# Designing a minibinder for a DUF1508 domain-containing protein

A phenylalanine is the only aromatic residue in this site, where a helix bearing valines and acidic side chains lies beside a short strand. The target is a DUF1508 domain-containing protein from a Sphingobacteriales bacterium, possibly just one domain of it, and the binder is a helical protein of 80 residues. Nothing here is measured in an assay: all structures and effects on binding are model predictions.

Target sequence: MPIYRIVFANNTIVSCEEDTQNRPLNTDVYYEKDGQGRLMFAYIKAETFVEAVVMASDLMEQAAKSASLPSKERT

Starting binder: PSMAELLRMAQIPIKIMKGYPNLKESDEPEIVDEAVEETMRQFAEQGIHDLSEAEIREILREMFKEVFEIMMRQKRAANQ

Folding the sequences together gives this model.
């Protein structure tokens, strides 16, 4: 299953590209936040580009709800 | 279209669906049509007029149906 690298800026998805290294993920989504608590990037398992974008949008909503929680929050 | 443009277009139906408080599968035709019209409006604002509207609308409709289906699948999984 392809892995997409998602880059965020200003609560906006600014890029989504297939990761050619095919690194394994232990979850469908891995993400990191910067020092301001904003999403910086994510790796998402998805069959298509569109699916990856939808999952990234959902991740932003979940991160906004969890703003008071530490990064690497499990579902 | 560039990957940046595809990324922007895919987010249109996502934003529209956020405006539906009780999103149902029966809402798909309205949401897809709304997303297609908004996309065509944005193209017109950018001065993009030299492409076949009928072909563009059909391509957009197929993509936006996929966005809708993926979001509904994820919402059902989250509610279980």
């Amino acid at each position: 299953m392809p892995i997409y690298r998602i880059v965020f800026a200003n609560n906006t998805i600014v890029s989504c590209e297939e990761d050619t290294q095919n690194r394994p993920l232990n979850t469908d989504v891995y993400y990191e936040k910067d020092g301001q608590g904003r999403l910086m990037f994510a790796y998402i398992k998805a069959e298509t580009f569109v699916e990856a974008v939808v999952m990234a949008s959902d991740l932003m909503e979940q991160a906004a709800k969890s703003a008071s929680l530490p990064s690497k929050e499990r579902t | 279209p560039s990957m940046a443009e595809l990324l922007r277009m895919a987010q249109i139906p996502i934003k529209i669906m956020k405006g539906y408080p009780n999103l149902k599968e029966s809402d798909e035709p309205e949401i897809v049509d709304e997303a297609v019209e908004e996309t065509m409006r944005q193209f017109a604002e950018q001065g993009i007029h030299d492409l076949s509207e009928a072909e563009i609308r059909e391509i957009l409709r197929e993509m936006f149906k996929e966005v809708f289906e993926i979001m509904m699948r994820q919402k059902r999984a989250a509610n279980q």

The binder faces the site with helices 1 and 3. Each variant is made from the incumbent, the best design so far, and compared with it.

## 1. Position 74

The first replacement is Q to F at position 74, in helix 3, where the glutamine only grazes target V54, M55 and D58. Predicted binding is about the same, so the starting design remains the incumbent. The ring rests on target E51, V54 and M55, but this extra packing brings no evident benefit.

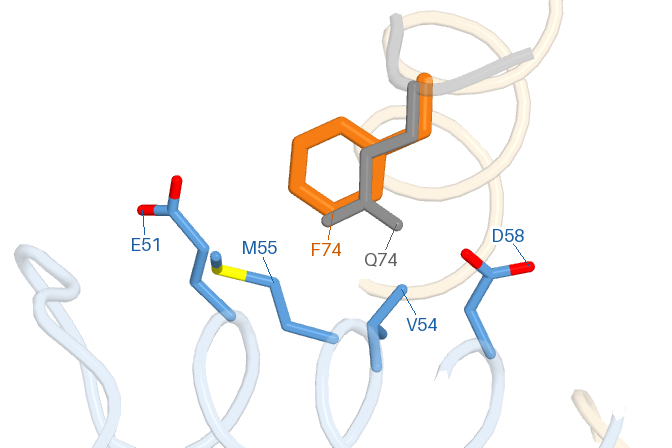
Q to F at position 74 beside target E51, V54, M55 and D58, with the old side chain gray, the new one orange and target residues blue. These views use one predicted model apiece and draw its polar contacts as dashes; the description keeps to bonds found in a majority of the models.

## 2. Positions 11 and 66

This variant combines Q to E at position 11 with E to K at position 66. The glutamine brushes target I13 and V53, while the glutamate hydrogen-bonds to target T48 and lies against V50. The pair is expected to reduce affinity and is dropped. No reliable bound structure emerges, and either charge change could be responsible.

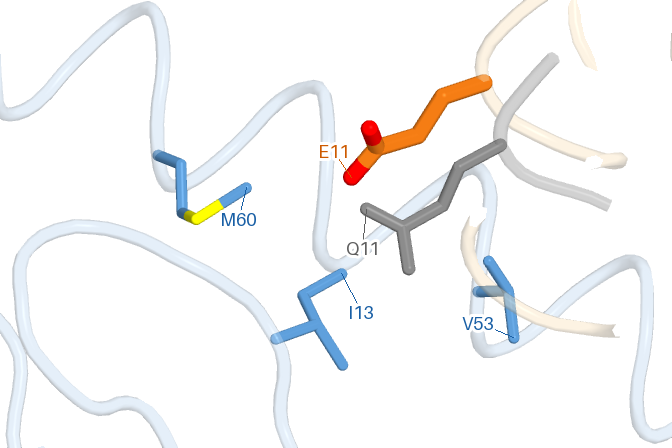
Q to E at position 11, with target I13, V53 and M60.

## 3. Position 11

Here Q to S at position 11 is made alone, shortening the side chain that skims target I13 and V53. The variant is predicted to bind more weakly and is set aside. Its placement on the target is uncertain, but the result suggests that glutamine contributes more than its light contacts imply, perhaps through the reach of its amide.

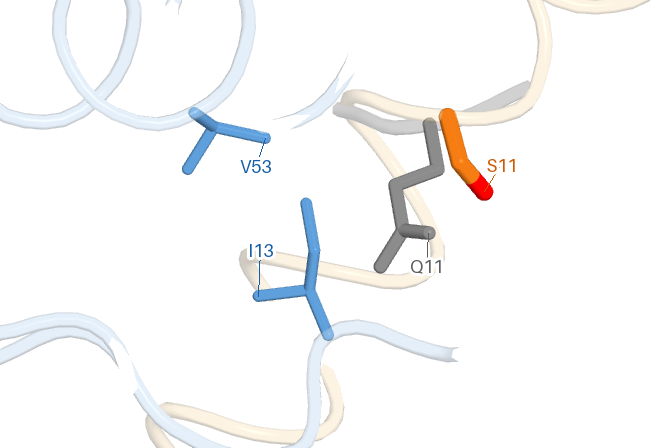
Q to S at position 11, laid onto the incumbent's pose, with target I13 and V53.

## 4. Position 6

L to Q at position 6 replaces a helix 1 leucine that leans on target F49. Affinity is expected to hold steady, and the incumbent stays. Glutamine meets the same ring, so this contact apparently does not need a fully hydrophobic partner.

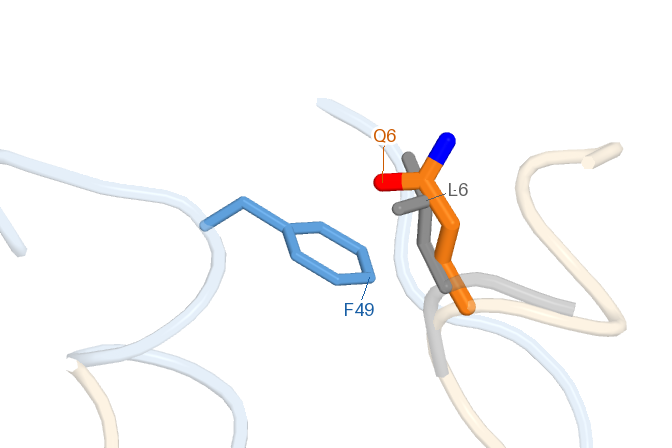
L to Q at position 6, with target F49.

## 5. Positions 14 and 66

I to V at position 14 comes with E to Y at position 66. The isoleucine sits on target V54 and S57, and the glutamate engages target T48 and V50. Predicted binding hardly moves, so neither is kept. Both new residues preserve those contacts, including the hydrogen bond to T48. Binder M71 gains target D58, while binder L7 leaves target F49 and binder V67 and I70 leave target V50, a rearrangement with no apparent net effect.

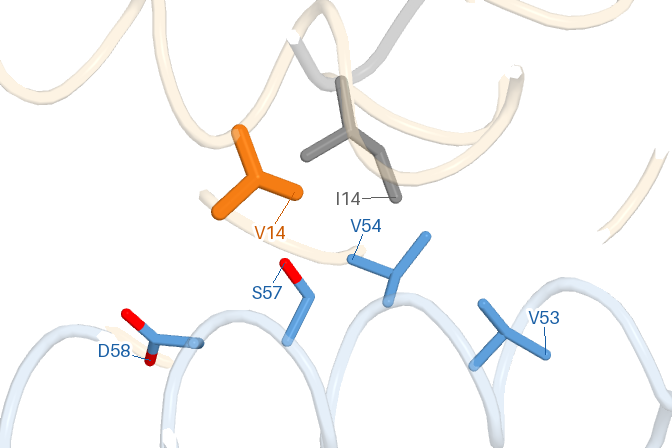
I to V at position 14, with target V53, V54, S57 and D58.

## 6. Positions 6 and 18

The replacements are L to I at position 6, against target F49, and K to R at position 18, where lysine just reaches target S57 and E61. The variant is expected to match the incumbent and is not adopted. Isoleucine keeps the contact with F49, and arginine hydrogen-bonds to target S57, including its backbone. Such bonds may do little more than replace bonds to water.

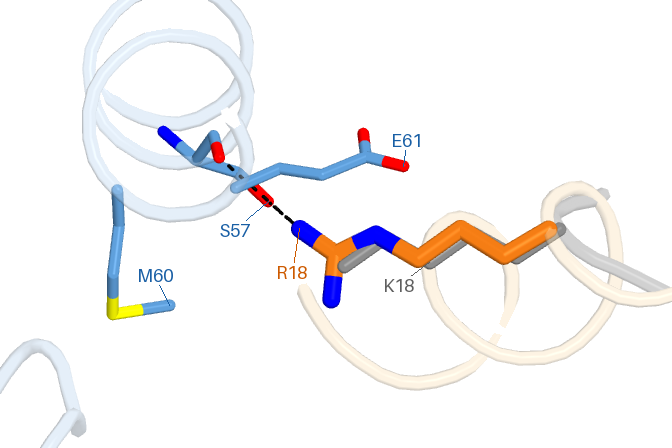
K to R at position 18, with target S57, M60 and E61.

## 7. Positions 6 and 7

L to N at position 6 is paired with L to Y at position 7. Both leucines touch target F49, and binder L7 also nestles against target I13, V14, S15 and V53. Together the replacements are predicted to diminish binding, and they are discarded. The complex cannot be modelled with confidence. Tyrosine may be too bulky for the space between the target's strand and helix, although asparagine could also contribute.

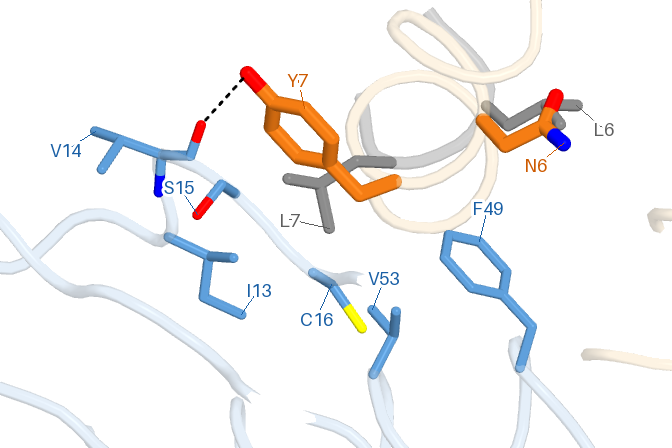
L to N at position 6 and L to Y at position 7, with target I13 to C16, F49 and V53.

## 8. Positions 3 and 7

This variant has M to W at position 3, where methionine lies on target F49, and L to V at position 7, where leucine spans the target's strand and helix. No real change in affinity is predicted, and the incumbent stands. Tryptophan stays on F49. Valine retains target I13, S15 and F49 and adds C16, but lets go of V14 and V53. A smaller aliphatic residue seems acceptable here, at least alongside the tryptophan.

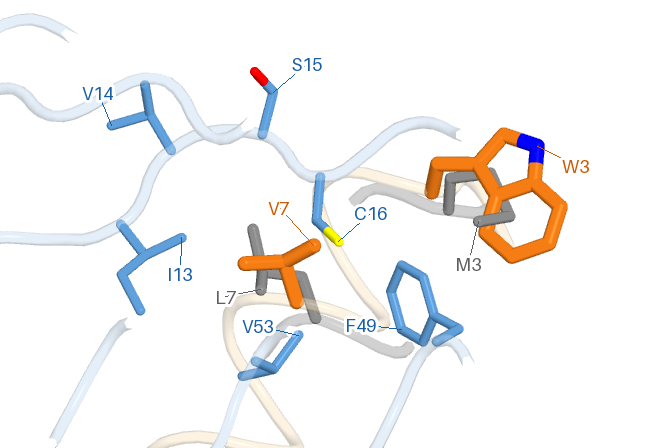
M to W at position 3 and L to V at position 7, with target I13 to C16, F49 and V53.

## 9. Positions 58 and 74

Helix 3 receives E to R at position 58 and Q to K at position 74. The glutamate has no lasting contact with the target, and the glutamine grazes target V54, M55 and D58. The pair is expected to enhance affinity, and this variant becomes the incumbent.

Lysine lays its chain on target V54 and M55, while arginine makes no steady contact. Both replacements make the binder more positive, which plausibly suits a helix carrying target E51, D58 and E61. Their separate shares are unknown.

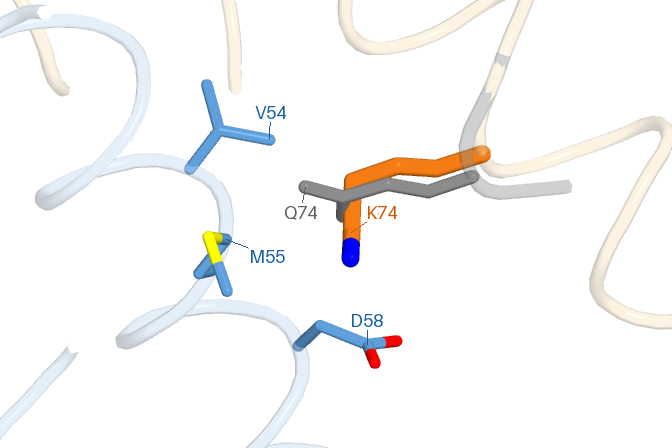
Q to K at position 74, with target V54, M55 and D58.

## 10. Positions 67 and 71

V to A at position 67 accompanies M to F at position 71. The valine rests on target V50 and the methionine on target V54. Binding is predicted to weaken, so the variant is dropped. Alanine only brushes V50 and V54, and phenylalanine stays on V54. Lost packing or a poorly fitting ring could explain the result, but this variant cannot separate them.

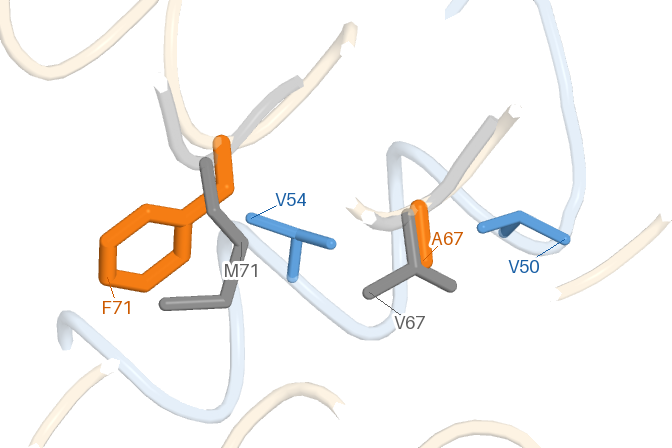
V to A at position 67 and M to F at position 71, with target V50 and V54.

## 11. Positions 3 and 6

M to R at position 3 and L to F at position 6 alter two side chains that lie against target F49. The variant is predicted to bind far more weakly and is rejected. It has no dependable docked arrangement. A charge beside the target's ring may be costly, or the added phenylalanine may crowd it.

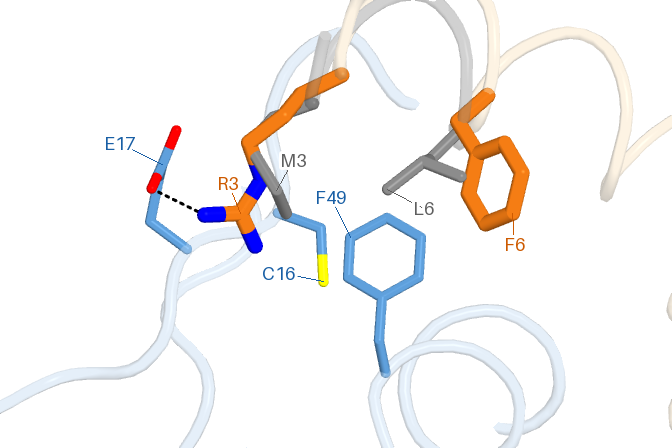
M to R at position 3 and L to F at position 6, with target C16, E17 and F49.

## 12. Positions 10 and 74

A to S at position 10 changes a residue in light contact with target V53, and K to L at position 74 changes one lying on target V54 and M55. The combination is expected to reduce affinity and is not kept.

Serine skims target V50 and V53, and leucine covers target V54, M55 and D58. Binder I14 loses target V53, and binder K18 loses a hydrogen bond to target S57 and a salt bridge to E61. Removing a positive charge near the acidic D58, or putting a hydroxyl among valines, may be unfavorable.

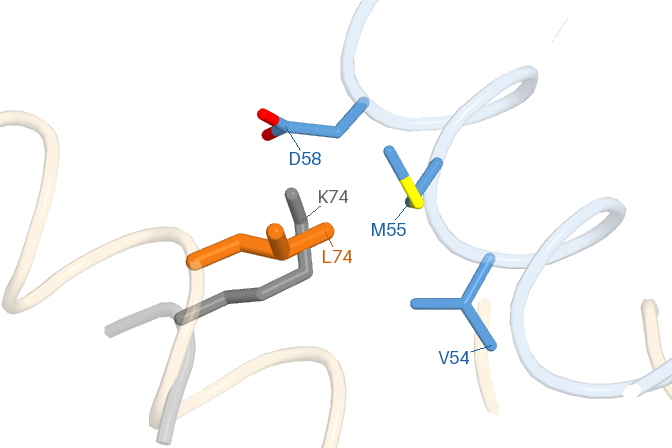
K to L at position 74, with target V54, M55 and D58.

## 13. Positions 66 and 70

Next come E to L at position 66 and I to V at position 70. The glutamate hydrogen-bonds to target T48 and touches V50, while the isoleucine covers target V50, E51 and V54. The variant is predicted to bind far more tightly and takes over as the incumbent.

Leucine sits on V50 without the hydrogen bond, and valine keeps E51 and V54. Binder L7 gains target C16, binder V67 shifts from target V50 to V54, and binder K74 leaves V54. Leucine probably suits the nonpolar V50 better than a carboxylate does, and a smaller residue at 70 may let the helix settle. Neither replacement is tested alone.

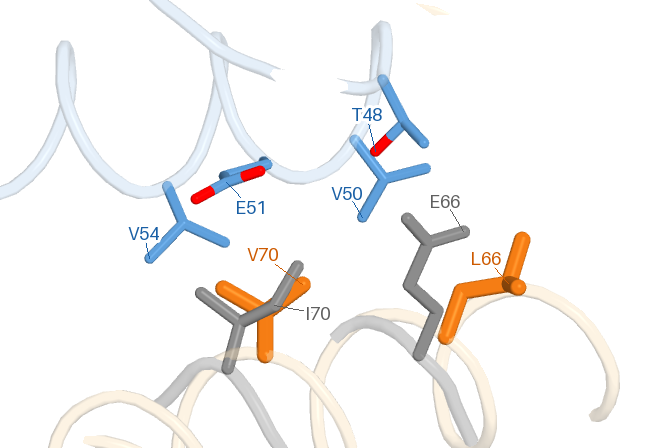
E to L at position 66 and I to V at position 70, with target T48, V50, E51 and V54.

## 14. Positions 14 and 18

The variant carries I to R at position 14 and K to R at position 18. In the incumbent, the isoleucine packs against target V53 and V54, and the lysine lies along target S57 and forms salt bridges with D58 and E61. The pair is predicted to diminish binding sharply and is discarded, with no trustworthy pose to inspect. Since variant 6 tolerates arginine at 18, the likelier cause is the charge at 14 facing the target's valines.

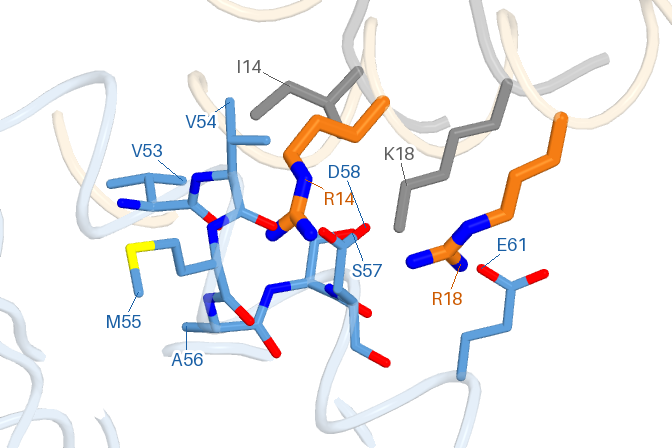
I to R at position 14 and K to R at position 18, laid onto the incumbent's pose, with target V53, V54, S57, D58 and E61.

## 15. Positions 10 and 66

A to S at position 10, next to target V53, is combined with L to Y at position 66, on target V50. Weaker binding is predicted, and the incumbent is unchanged. Serine grazes target F49 and V53, and tyrosine remains on V50. Both variants containing this serine fare worse, which casts suspicion on it, though giving up the leucine may matter as well.

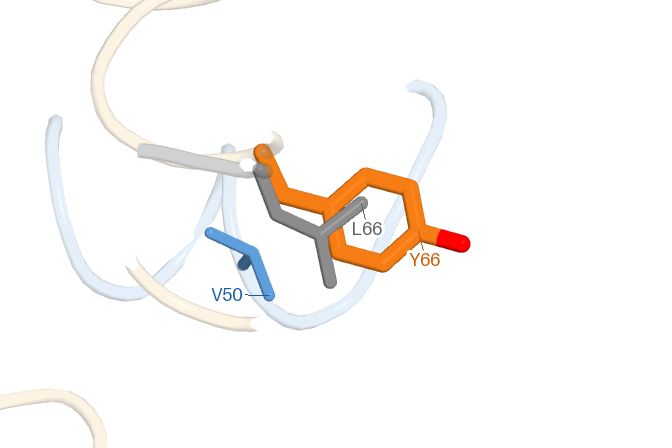
L to Y at position 66, with target V50.

## 16. Positions 18 and 63

K to Q at position 18 is joined by M to E at position 63. The lysine touches target S57 and pairs with D58 and E61, while the methionine just meets target V50. A large reduction in affinity is expected, so neither is adopted.

Glutamine merely rests on target E61, and glutamate finds no steady partner. Binder K74 loses its salt bridge to target D58 and binder V67 leaves target V54, while binder V70 and K74 pick up target V50 and M55, respectively. Lost charge pairing is a likely cause, perhaps compounded by the new acid.

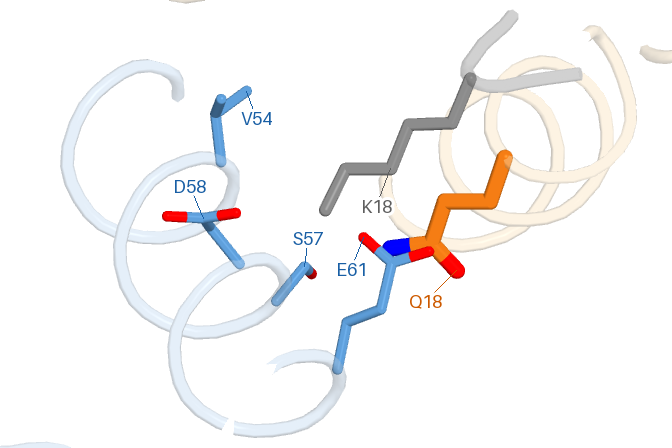
K to Q at position 18, with target V54, S57, D58 and E61.

## 17. Positions 18 and 66

This variant couples K to Q at position 18 with L to H at position 66, replacing the lysine paired with target D58 and E61 and the leucine on target V50. It is predicted to bind much more weakly and is dropped.

Glutamine touches only E61, and histidine stays on V50. Binder I14 gains target S57, and binder V67 and V70 gain V50, but V67 leaves target V54 and the bridge from binder K74 to D58 again disappears. The repeated pattern points to the charge at 18, although neither variant isolates it.

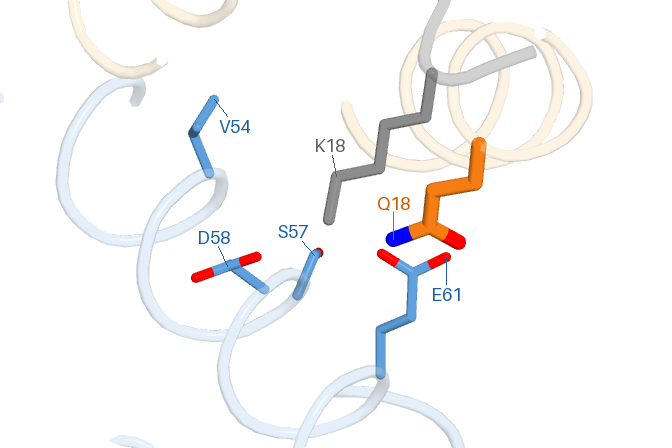
K to Q at position 18, with target V54, S57, D58 and E61.

## 18. Position 67

V to A at position 67 is now made alone, trimming a side chain that presses on target V54. This replacement is predicted to boost binding, and the variant becomes the incumbent.

Alanine only lightly touches target V50 and V54. Binder K18 gains packing against target D58, and binder L7 loses target V53. Less bulk may let the helices seat better. The loss in variant 10 may therefore stem from its phenylalanine at 71, or from the different neighbors then present at 66 and 70.

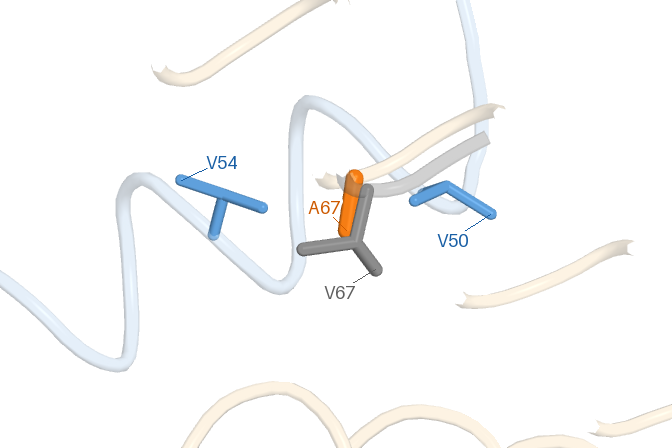
V to A at position 67, with target V50 and V54.

## 19. Positions 25 and 65

E to K at position 25, in helix 2, comes with K to A at position 65, in helix 3. Neither original residue holds a contact with the target. Affinity is expected to stay about the same, and the incumbent is retained. The new side chains also make no steady contact, which probably explains the indifference.

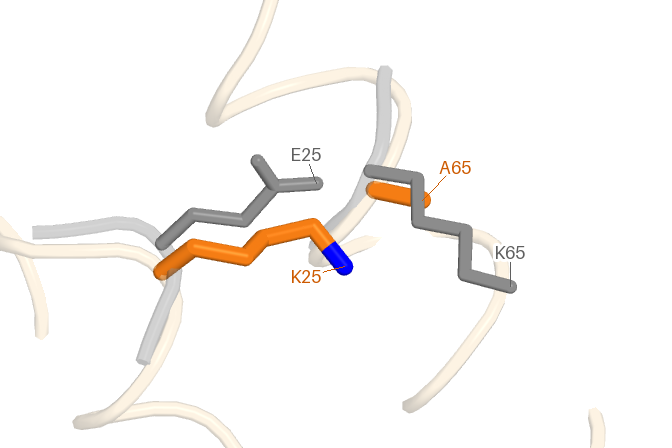
E to K at position 25 and K to A at position 65, with no target residue close enough to draw.

## The best design and what the target wants

Variant 18 is the best overall, with a confidently modelled interface, and is predicted to bind far more tightly than the start. It carries E to R at position 58, E to L at position 66, V to A at position 67, I to V at position 70 and Q to K at position 74.

Final binder: PSMAELLRMAQIPIKIMKGYPNLKESDEPEIVDEAVEETMRQFAEQGIHDLSEAEIRRILREMFKLAFEVMMRKKRAANQ

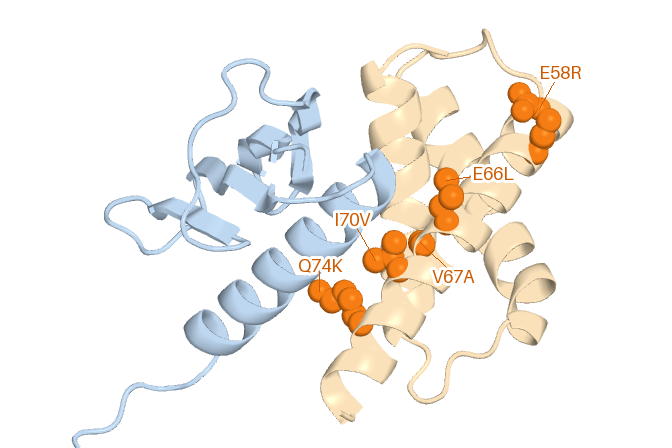
The final complex, with the target pale blue, the binder pale orange and side chains that differ from the start as orange spheres.

On helix 1, the predictions favor a hydrophobic residue at position 3 against target F49, and a modest aliphatic one at 7 between that ring and target I13 to C16. Binder A10 and I14 cover target V53, with I14 also on V54. Glutamine is preferred at 11, where it hydrogen-bonds to the backbone of target I13 in the final model.

On helix 3, they favor compact nonpolar side chains over target V50 and V54: leucine at 66, alanine at 67 and valine at 70, with methionine retained at 71. Positive charges complement the acids around this patch. Binder K18 pairs with target D58 and E61, binder K74 with target D58, and binder R73 with target E51.

The predictions disfavor shortening binder Q11 to serine. Paired replacements also argue, less directly, against neutralizing positions 18 or 74, placing arginine at 3 or 14, putting serine at 10, and adding aromatic bulk at 6, 7 or 71.